A binder for this site, on a Streptomyces restriction endonuclease, had to satisfy a largely helical surface where hydrophobic side chains lay among acidic and basic ones. The chemical problem was to cover the nonpolar patches while finding suitable partners for the charges around them.

Target sequence: MAEQRPGPGSVEAKDLELIYKHFDGRKHDFETVASAVAARVLRGAGNSYVEGWLTRRSGDGGADFVGRLDIGIGLAGTSLVVLGQAKCVRLDNLVTAEQIARVVARLRRGWIGVYVTTGAYSVPTQTEMIEDQYPIYLVSLGG

Starting nanobody sequence: EVQLVESGGGVVQPGGSLRLSCVASRISLDGAIMAWYRQTPGNQRDWLATILPFDYTRYADSVKGRFTVSRDNAKNTVYLQMNSLRPEDTALYYCRDRLRDYWGQGTLVTVSS

Co-folded model of the target and the binder:
């Protein structure tokens, strides 16, 4: 569903190509956009999201950005750490289950992940994440 | 809950100008991909312009050079400045949040002599 690539020559595909061309080689800038996109996706009814900071890469390939998702109100609510990954790649690139799994492997109890890309996620990859109940949101700027 | 509200439409003469506004509530436009569309009776909505993060913009050929899309994150508003209006620009104009797929209700622009 969310992996559906825009058709060639579509408005969506041309916009996405512009995003890719602009941010290719500008990893820090793309991470800033990805963090804002994650915030927009994660905010919703019954929760709030606070953007954190862009992270420096650690020796173990750490997350690109962090945030906090607050579910509920006050002391009755729960706060979850959000680890974000940003991938600015060609429109026809599929993010692999292995790439997503590396983010999931860094999650501690009570944390969730978010993966933001200019590329796509295959239906089998999305199905695997849902069926295995991985605590990760997959976001495509094309979708 | 989330709303996009267009305003600024009206009746203008050919060659005139209008500035449309799209105000977002309960959602931040920071990081948004926002676009303007228009629709005439009996036709599908036509894409006009997109504003991307860092205010990079793209335009349909039919409006390039005449329309300018811009964003003011402090006011949570996207604008469409329309210059050198023509009768064929008469339409209902919509803004859209591409990532969340929210649409406004539209604002009517009529260009007639």
């Amino acid at each position: 569903m969310a992996e559906q690539r825009p058709g060639p020559g579509s408005v969506e595909a041309k916009d996405l190509e512009l995003i890719y061309k602009h941010f290719d080689g500008r990893k820090h800038d793309f991470e800033t956009v990805a963090s804002a996109v994650a915030a927009r996706v994660l905010r919703g009814a019954g929760n709030s999201y606070v953007e954190g900071w862009l992270t420096r890469r650690s020796g173990d390939g750490g997350a690109d950005f962090v945030g906090r998702l607050d579910i509920g109100i006050g002391l009755a609510g729960t706060s979850l750490v959000v680890l974000g990954q940003a991938k600015c790649v060609r429109l026809d690139n599929l993010v692999t289950a292995e790439q997503i799994a590396r983010v999931v492997a860094r999650l501690r109890r009570g944390w969730i992940g978010v993966y933001v890309t200019t590329g796509a996620y295959s239906v089998p990859t999305q199905t695997e994440m849902i069926e295995d109940q991985y605590p990760i949101y997959l976001v495509s700027l094309g979708g | 809950e989330v709303q996009l509200v267009e305003s600024g439409g009206g009746v203008v003469q050919p060659g005139g100008s209008l500035r449309l506004s799209c105000v977002a509530s309960r959602i931040s436009l920071d990081g948004a991909i926002m676009a303007w569309y228009r629709q005439t009776p009996g036709n599908q909505r036509d894409w006009l312009a997109t504003i991307l993060p860092f205010d990079y913009t793209r335009y349909a050929d039919s409006v390039k050079g005449r329309f300018t899309v811009s964003r003011d994150n402090a006011k949570n508003t996207v604008y469409l400045q329309m210059n050198s209006l023509r009768p064929e620009d008469t339409a209902l104009y919509y803004c859209r949040d591409r990532l969340r797929d929210y649409w406004g209700q539209g604002t009517l622009v009529t260009v007639s002599s």

Residues are numbered sequentially along each chain, not by an antibody scheme. All structures and outcomes here were computed, and no assay stands behind them. Each variant carried one or two replacements in the binder and was compared with the reference, the best design up to that point.

The first variant combined A32Y in CDR1 with R100W in CDR3. The binder's Ala32 had rested against the target's Arg40, and its Arg100 had hydrogen-bonded to the backbone of that same residue. With these replacements, predicted affinity fell sharply, and the starting design remained the reference. The variant could not be placed on the target reliably. Two large rings may have crowded the space around Arg40, although neither could be blamed individually.

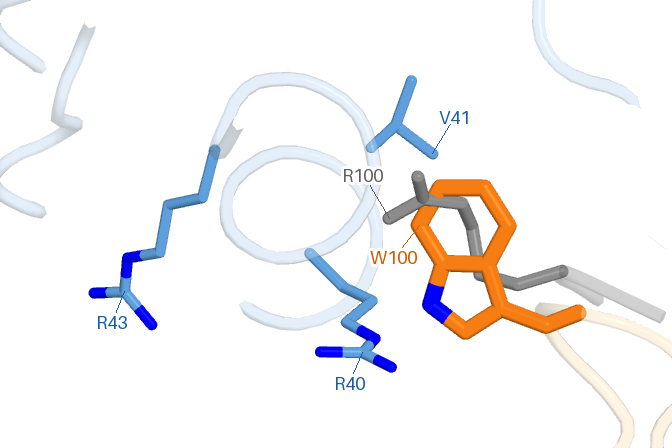
R100W beside the target's Arg40, Val41 and Arg43, with the old side chain in gray, the new one in orange and target residues in blue. In every panel, a dashed line is a polar contact in that particular model; the text follows the consensus of the predictions, so the two can differ.

T57K in CDR2 came with R98Q in CDR3. The binder's Thr57 had only grazed the target's Leu18, whereas Arg98 had lain against the target's Glu12 and formed a salt bridge with Asp15. The pair appeared highly detrimental to modelled binding and was dropped. No dependable binding geometry emerged. Neutral glutamine cannot form a salt bridge, which offered a likely explanation, though the added lysine may also have contributed.

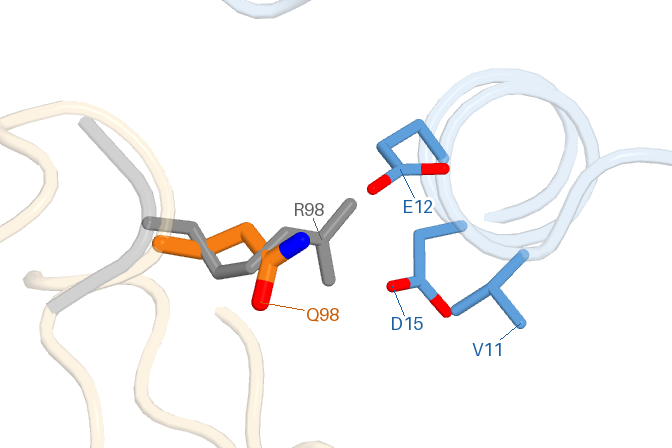
R98Q near the target's Val11, Glu12 and Asp15, with the variant superimposed on the reference's pose.

D30Y was tested alone. The binder's Asp30, in CDR1, had sat close to the target's Glu51, another negative charge. Applied to the reference, the replacement strongly favored predicted binding, and this variant became the new reference. Tyr30 packed against the target's Ala36 and Glu51 and hydrogen-bonded to the glutamate. Elsewhere, the binder's Phe54 reached Ala36 and its Arg96 settled against Glu12. The gain probably came from exchanging electrostatic repulsion for a side chain that complemented the acid and covered nearby nonpolar surface.

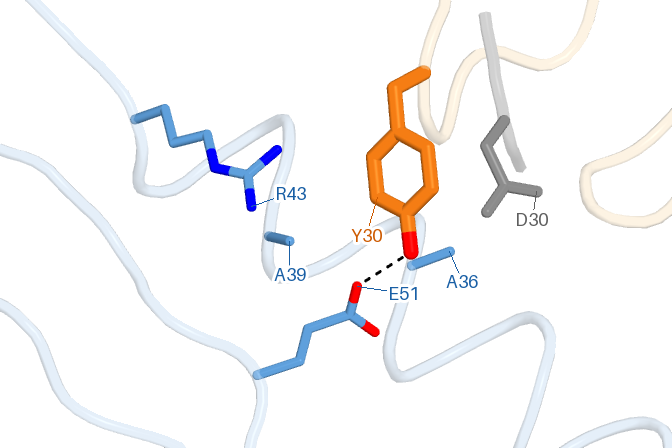
D30Y among the target's Ala36, Ala39, Arg43 and Glu51.

Another variant paired I33L in CDR1 with Y59W in CDR2. The binder's Ile33 had leaned on the target's Leu141, and Tyr59 had made marginal contact with Leu18. Relative to the reference, the computed interaction was weaker, so neither replacement was kept. Leu33 contacted the target's Ile19 instead, Trp59 found no lasting partner, and the binder shifted. Its Leu52 and Pro53 gained packing, but Tyr30 lost its hold on Glu51 and framework Tyr37 left the target's Val11. The shift seemed to cost more than it returned.

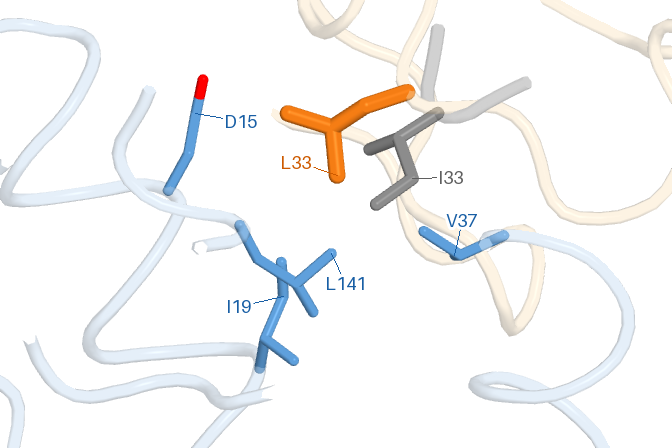
I33L with the target's Asp15, Ile19, Val37 and Leu141.

S28D in CDR1 was combined with Y56N in CDR2. The backbone of the binder's Ser28 had hydrogen-bonded to the target's Arg40, while Tyr56 had covered the target's His22, Phe23, Asp29 and Val33. Affinity was expected to decrease with this pair, and the reference stood. Asp28 preserved the backbone bond and added a salt bridge to the target's Arg43. Asn56 hydrogen-bonded to His22 and still touched Phe23, but no longer reached Asp29 or Val33, and the binder's Arg96 lost its packing on Glu12. The new polar contacts, which must compete with water, perhaps could not make up for the lost hydrophobic cover.

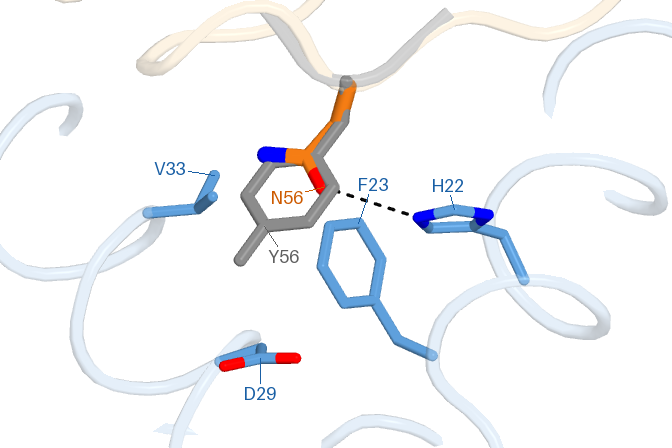
Y56N facing the target's His22, Phe23, Asp29 and Val33.

L52F in CDR2 accompanied R98K. In the reference, the binder's Leu52 had packed against the target's Ile19 and Phe23. Arg98 had both packed and ion-paired with the target's Asp15, and had hydrogen-bonded to the backbone of Leu141. The combination appeared very damaging to predicted binding and was discarded. Phe52 retained only Ile19, and Lys98 kept its contacts with Asp15 but lost the bond to Leu141. The binder's Trp47 and Thr50 also stopped packing on Asp15, as did Phe54 on Val33. A rigid ring may have pushed the surfaces apart, or lysine may have lacked arginine's hydrogen-bonding reach.

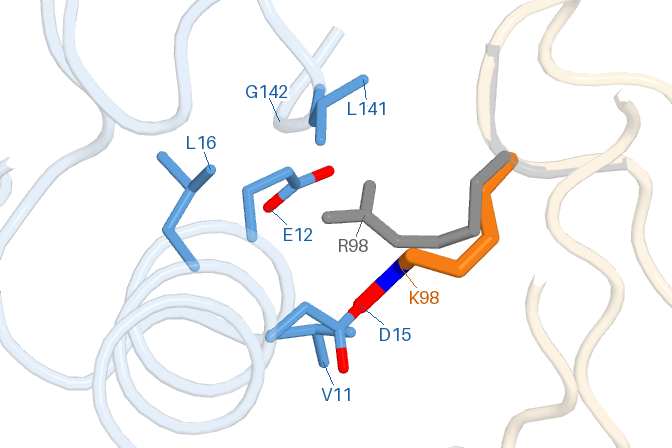
R98K with the target's Val11, Glu12, Asp15, Leu16, Leu141 and Gly142.

P53N in CDR2 was made together with R96K in CDR3. The binder's Pro53 had sat on the target's Val33 and Ala36, and Arg96 had lain against Glu12 in a salt bridge. Applied to the reference, the pair disfavored modelled binding and was not retained. Both new side chains merely brushed their former partners. Packing by the binder's Leu52 and Tyr56 rearranged, and Arg98 lost its bond to the target's Leu141 backbone. Asparagine was plausibly a poor match for a nonpolar patch, while the shorter lysine failed to preserve the ion pair.

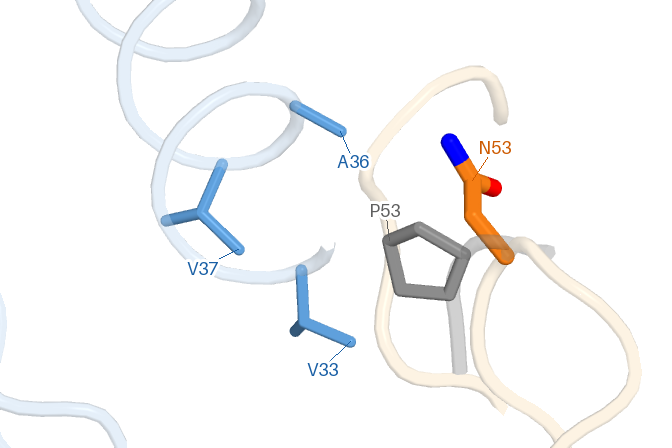
P53N next to the target's Val33, Ala36 and Val37.

Y30K was paired with Y56I. The binder's Tyr30 had packed on the target's Ala36 and Glu51, hydrogen-bonding to the latter, and Tyr56 had spanned His22, Phe23, Asp29 and Val33. Relative to the reference, the predicted interaction was stronger, and both replacements were carried forward. Lys30 kept the Ala36 contact and formed a salt bridge with Glu51, while Ile56 lay against the target's Leu18 and His22. The binder moved, bringing its Leu52 onto Asp15 and Leu18 and its Phe54 onto Phe23, at the expense of some packing by Ile33, Tyr37 and Trp47. Charge pairing and a compact hydrophobe could each have helped, but their contributions were not separated.

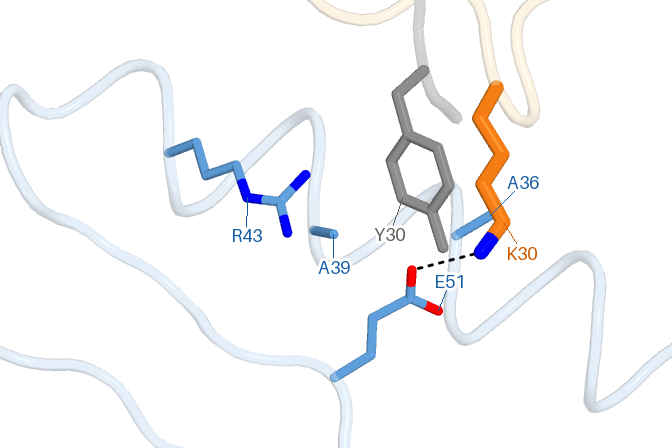
Y30K among the target's Ala36, Ala39, Arg43 and Glu51.

I27V in CDR1 came with P53V. The binder's Ile27 had rested on the target's Arg40, and Pro53 on Val33. With both valines in place, computed affinity decreased, leaving the reference unchanged. Val27 scarcely reached Arg40, although Val53 contacted the target's Phe23 as well as Val33. Shortening the isoleucine may have been the cost. Alternatively, since both variants lacking Pro53 fared worse, proline's rigidity may have helped to shape CDR2.

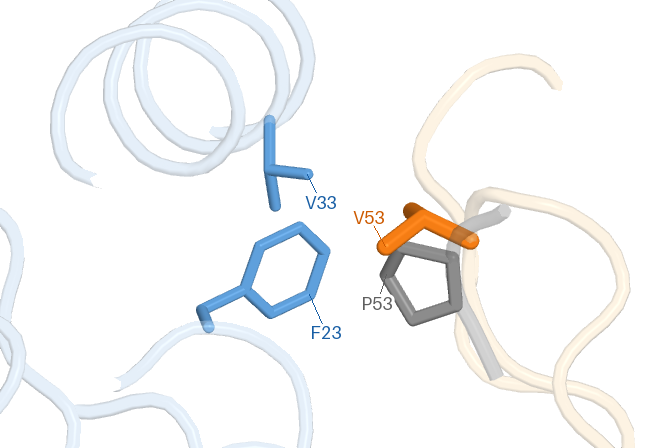
P53V beside the target's Phe23 and Val33.

L99H changed a single CDR3 residue, which had packed against the target's Leu141. It appeared inconsequential for predicted binding, and leucine was kept. His99 hydrogen-bonded to the backbone of the target's Ser140 instead, suggesting a roughly even trade between a nonpolar contact and a polar one.

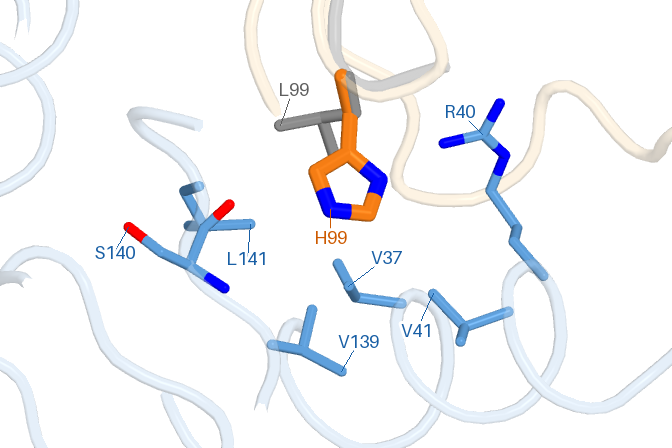
L99H surrounded by the target's Val37, Arg40, Val41, Val139, Ser140 and Leu141.

I56N was combined with R98S. The binder's Ile56 had touched the target's Leu18 and His22, and Arg98 had packed on Glu12 while pairing with Asp15. Applied to the reference, these replacements heavily disfavored computed binding and were set aside. The model gave no trustworthy arrangement of the complex. Each position had already featured in unfavorable variants, and removing hydrophobic cover together with a salt bridge probably left too little to orient the binder.

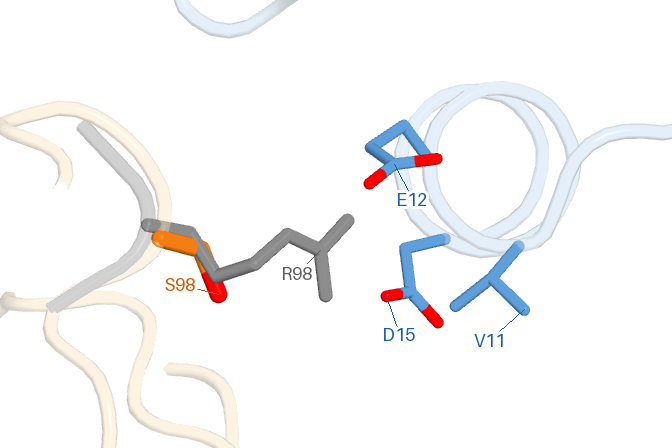
R98S near the target's Val11, Glu12 and Asp15, with the variant overlaid on the reference's pose.

I33V was made on its own. The binder's Ile33 had been in only light contact with the target's Ile19 and Leu141. Relative to the reference, the modelled interaction was weaker, so isoleucine stayed. Val33 of the binder had no persistent target contact. So small a contact change hardly explained the result, but the earlier leucine variant had also fared worse, and isoleucine's particular shape may have supported the neighboring loops.

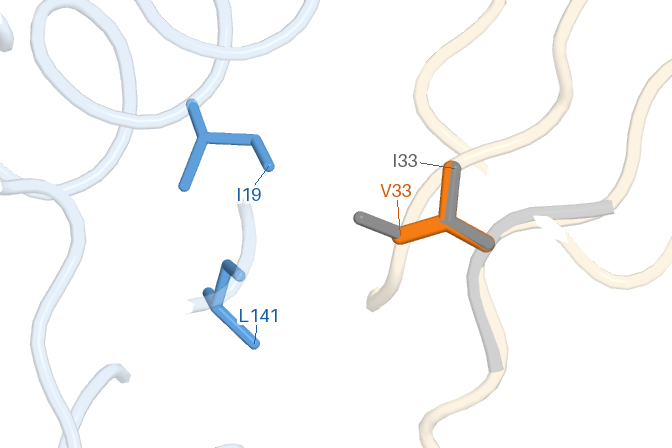
I33V opposite the target's Ile19 and Leu141.

L52M was joined by R100L. The binder's Leu52 had packed against the target's Asp15, Leu18 and Ile19, and Arg100 had hydrogen-bonded to the Arg40 backbone. With this pair, predicted affinity increased, and the variant became the reference. Met52 lay on Asp15 and Ile19, and Leu100 packed against the target's Arg40 and Val41. The binder also gained a backbone hydrogen bond from its Arg26 to Arg43, and its Ile33 settled onto Ile19. Leucine may have supplied nonpolar contact without a positive charge beside the target's arginines or the bulk of tryptophan. Flexible methionine may have fitted where phenylalanine had not, though neither replacement was tested alone.

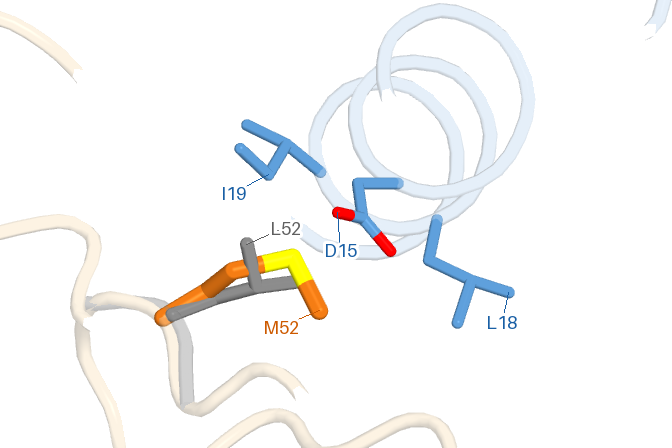
L52M against the target's Asp15, Leu18 and Ile19.

Y102R replaced a CDR3 residue that had no stable contact with the target. It appeared to make little difference to expected binding and was not adopted. Arg102 just grazed the target's Gly44, while the binder's Arg26 bond and Ile33 packing disappeared. The position seemed peripheral, and those two recently gained contacts were evidently not decisive.

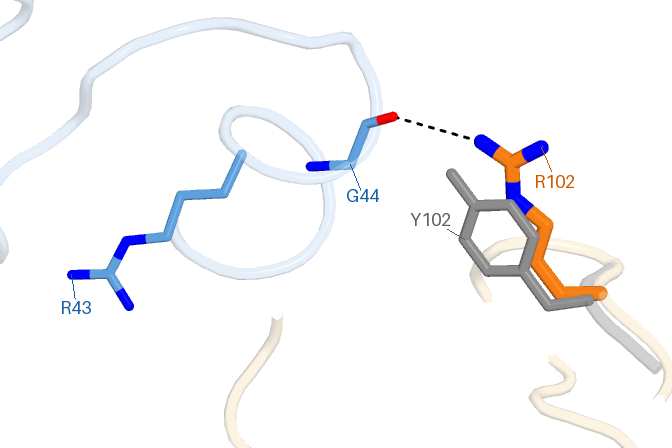
Y102R near the target's Arg43 and Gly44.

L29S and G31T both altered CDR1. The binder's Leu29 had skimmed the target's Arg40, and Gly31 had lightly touched Ala36, Val37 and Arg40. Applied to the reference, the pair disfavored predicted binding, and neither was kept. Ser29 made no steady contact. Thr31 packed on Ala36 and the binder's Pro53 reached Phe23, but its Lys30 left Ala36, and the backbone bonds from Arg26 and Ser28 to the target's arginines were lost. Replacing the glycine or removing the leucine's bulk probably reshaped the loop.

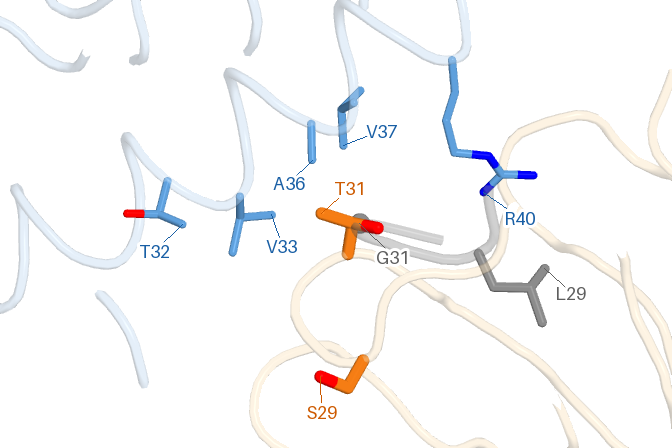
G31T and L29S with the target's Thr32, Val33, Ala36, Val37 and Arg40.

F54W in CDR2 was combined with Y102F. The binder's Phe54 had covered the target's Phe23, Asp29 and Val33, while Tyr102 had no regular partner. Relative to the reference, the computed interaction was neither stronger nor weaker, and the reference was retained. Trp54 extended the coverage to the target's His22 and Thr32, Phe102 remained unengaged, and the binder's Arg26 lost its bond to Arg43. The patch apparently accepted a larger ring without a net benefit.

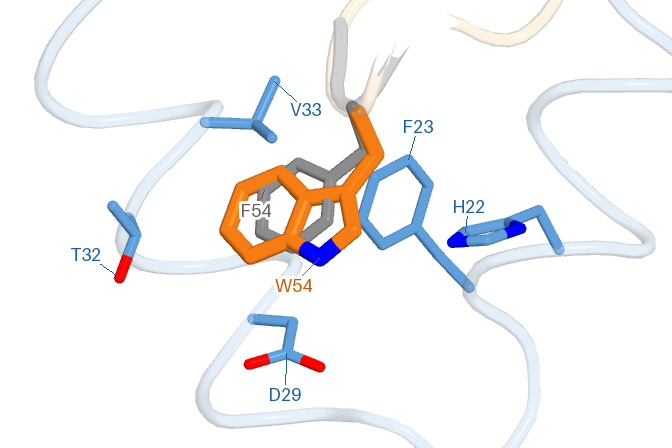
F54W over the target's His22, Phe23, Asp29, Thr32 and Val33.

The best design overall carried D30K, L52M, Y56I and R100L. It was predicted to bind far better than the starting nanobody, with a confidently modelled interface.

Final sequence: EVQLVESGGGVVQPGGSLRLSCVASRISLKGAIMAWYRQTPGNQRDWLATIMPFDITRYADSVKGRFTVSRDNAKNTVYLQMNSLRPEDTALYYCRDRLLDYWGQGTLVTVSS

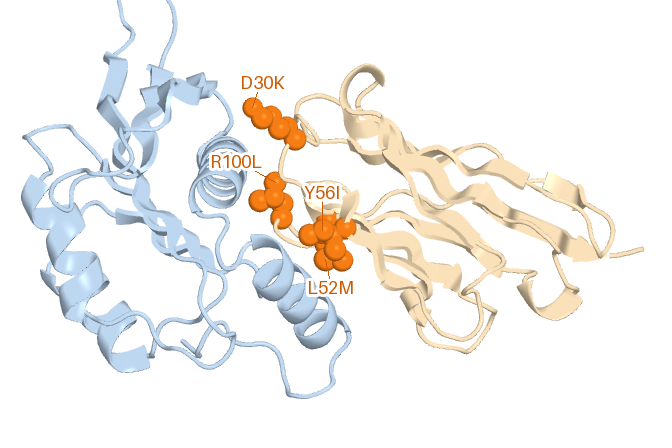
The final complex, with the target in pale blue, the binder in pale orange and the side chains that differ from the start as orange spheres.

The predictions favored a binder that answered the target's acids at both ends of the site. Opposite the target's Glu51, binder position 30 did best with tyrosine or lysine in place of an acid, the clearest gain from a single replacement. The target's Asp15 was held by the binder's Thr50, Arg58 and Arg98. Every variant lacking Arg98 was much worse, even with lysine there, although each also carried a second replacement.

Between those ends, the predictions favored well-fitted hydrophobic side chains over the target's Leu18, Ile19, Phe23 and Val33: isoleucine at binder position 33, methionine or leucine at 52, proline at 53, an aromatic ring at 54, and isoleucine or tyrosine at 56. Around the target's Arg40, the preferred arrangement combined a salt bridge from the binder's Asp97, packing from Ile27, Ala32 and Leu100, and backbone hydrogen bonds from CDR1, with its Leu29 and Gly31 intact. Binder positions 99 and 102 tolerated the alternatives tried. On the mostly paired evidence, the changes to avoid were asparagine at 53 or 56, large rings at 52 or at 32 and 100 together, and trimming the isoleucines at 27 and 33.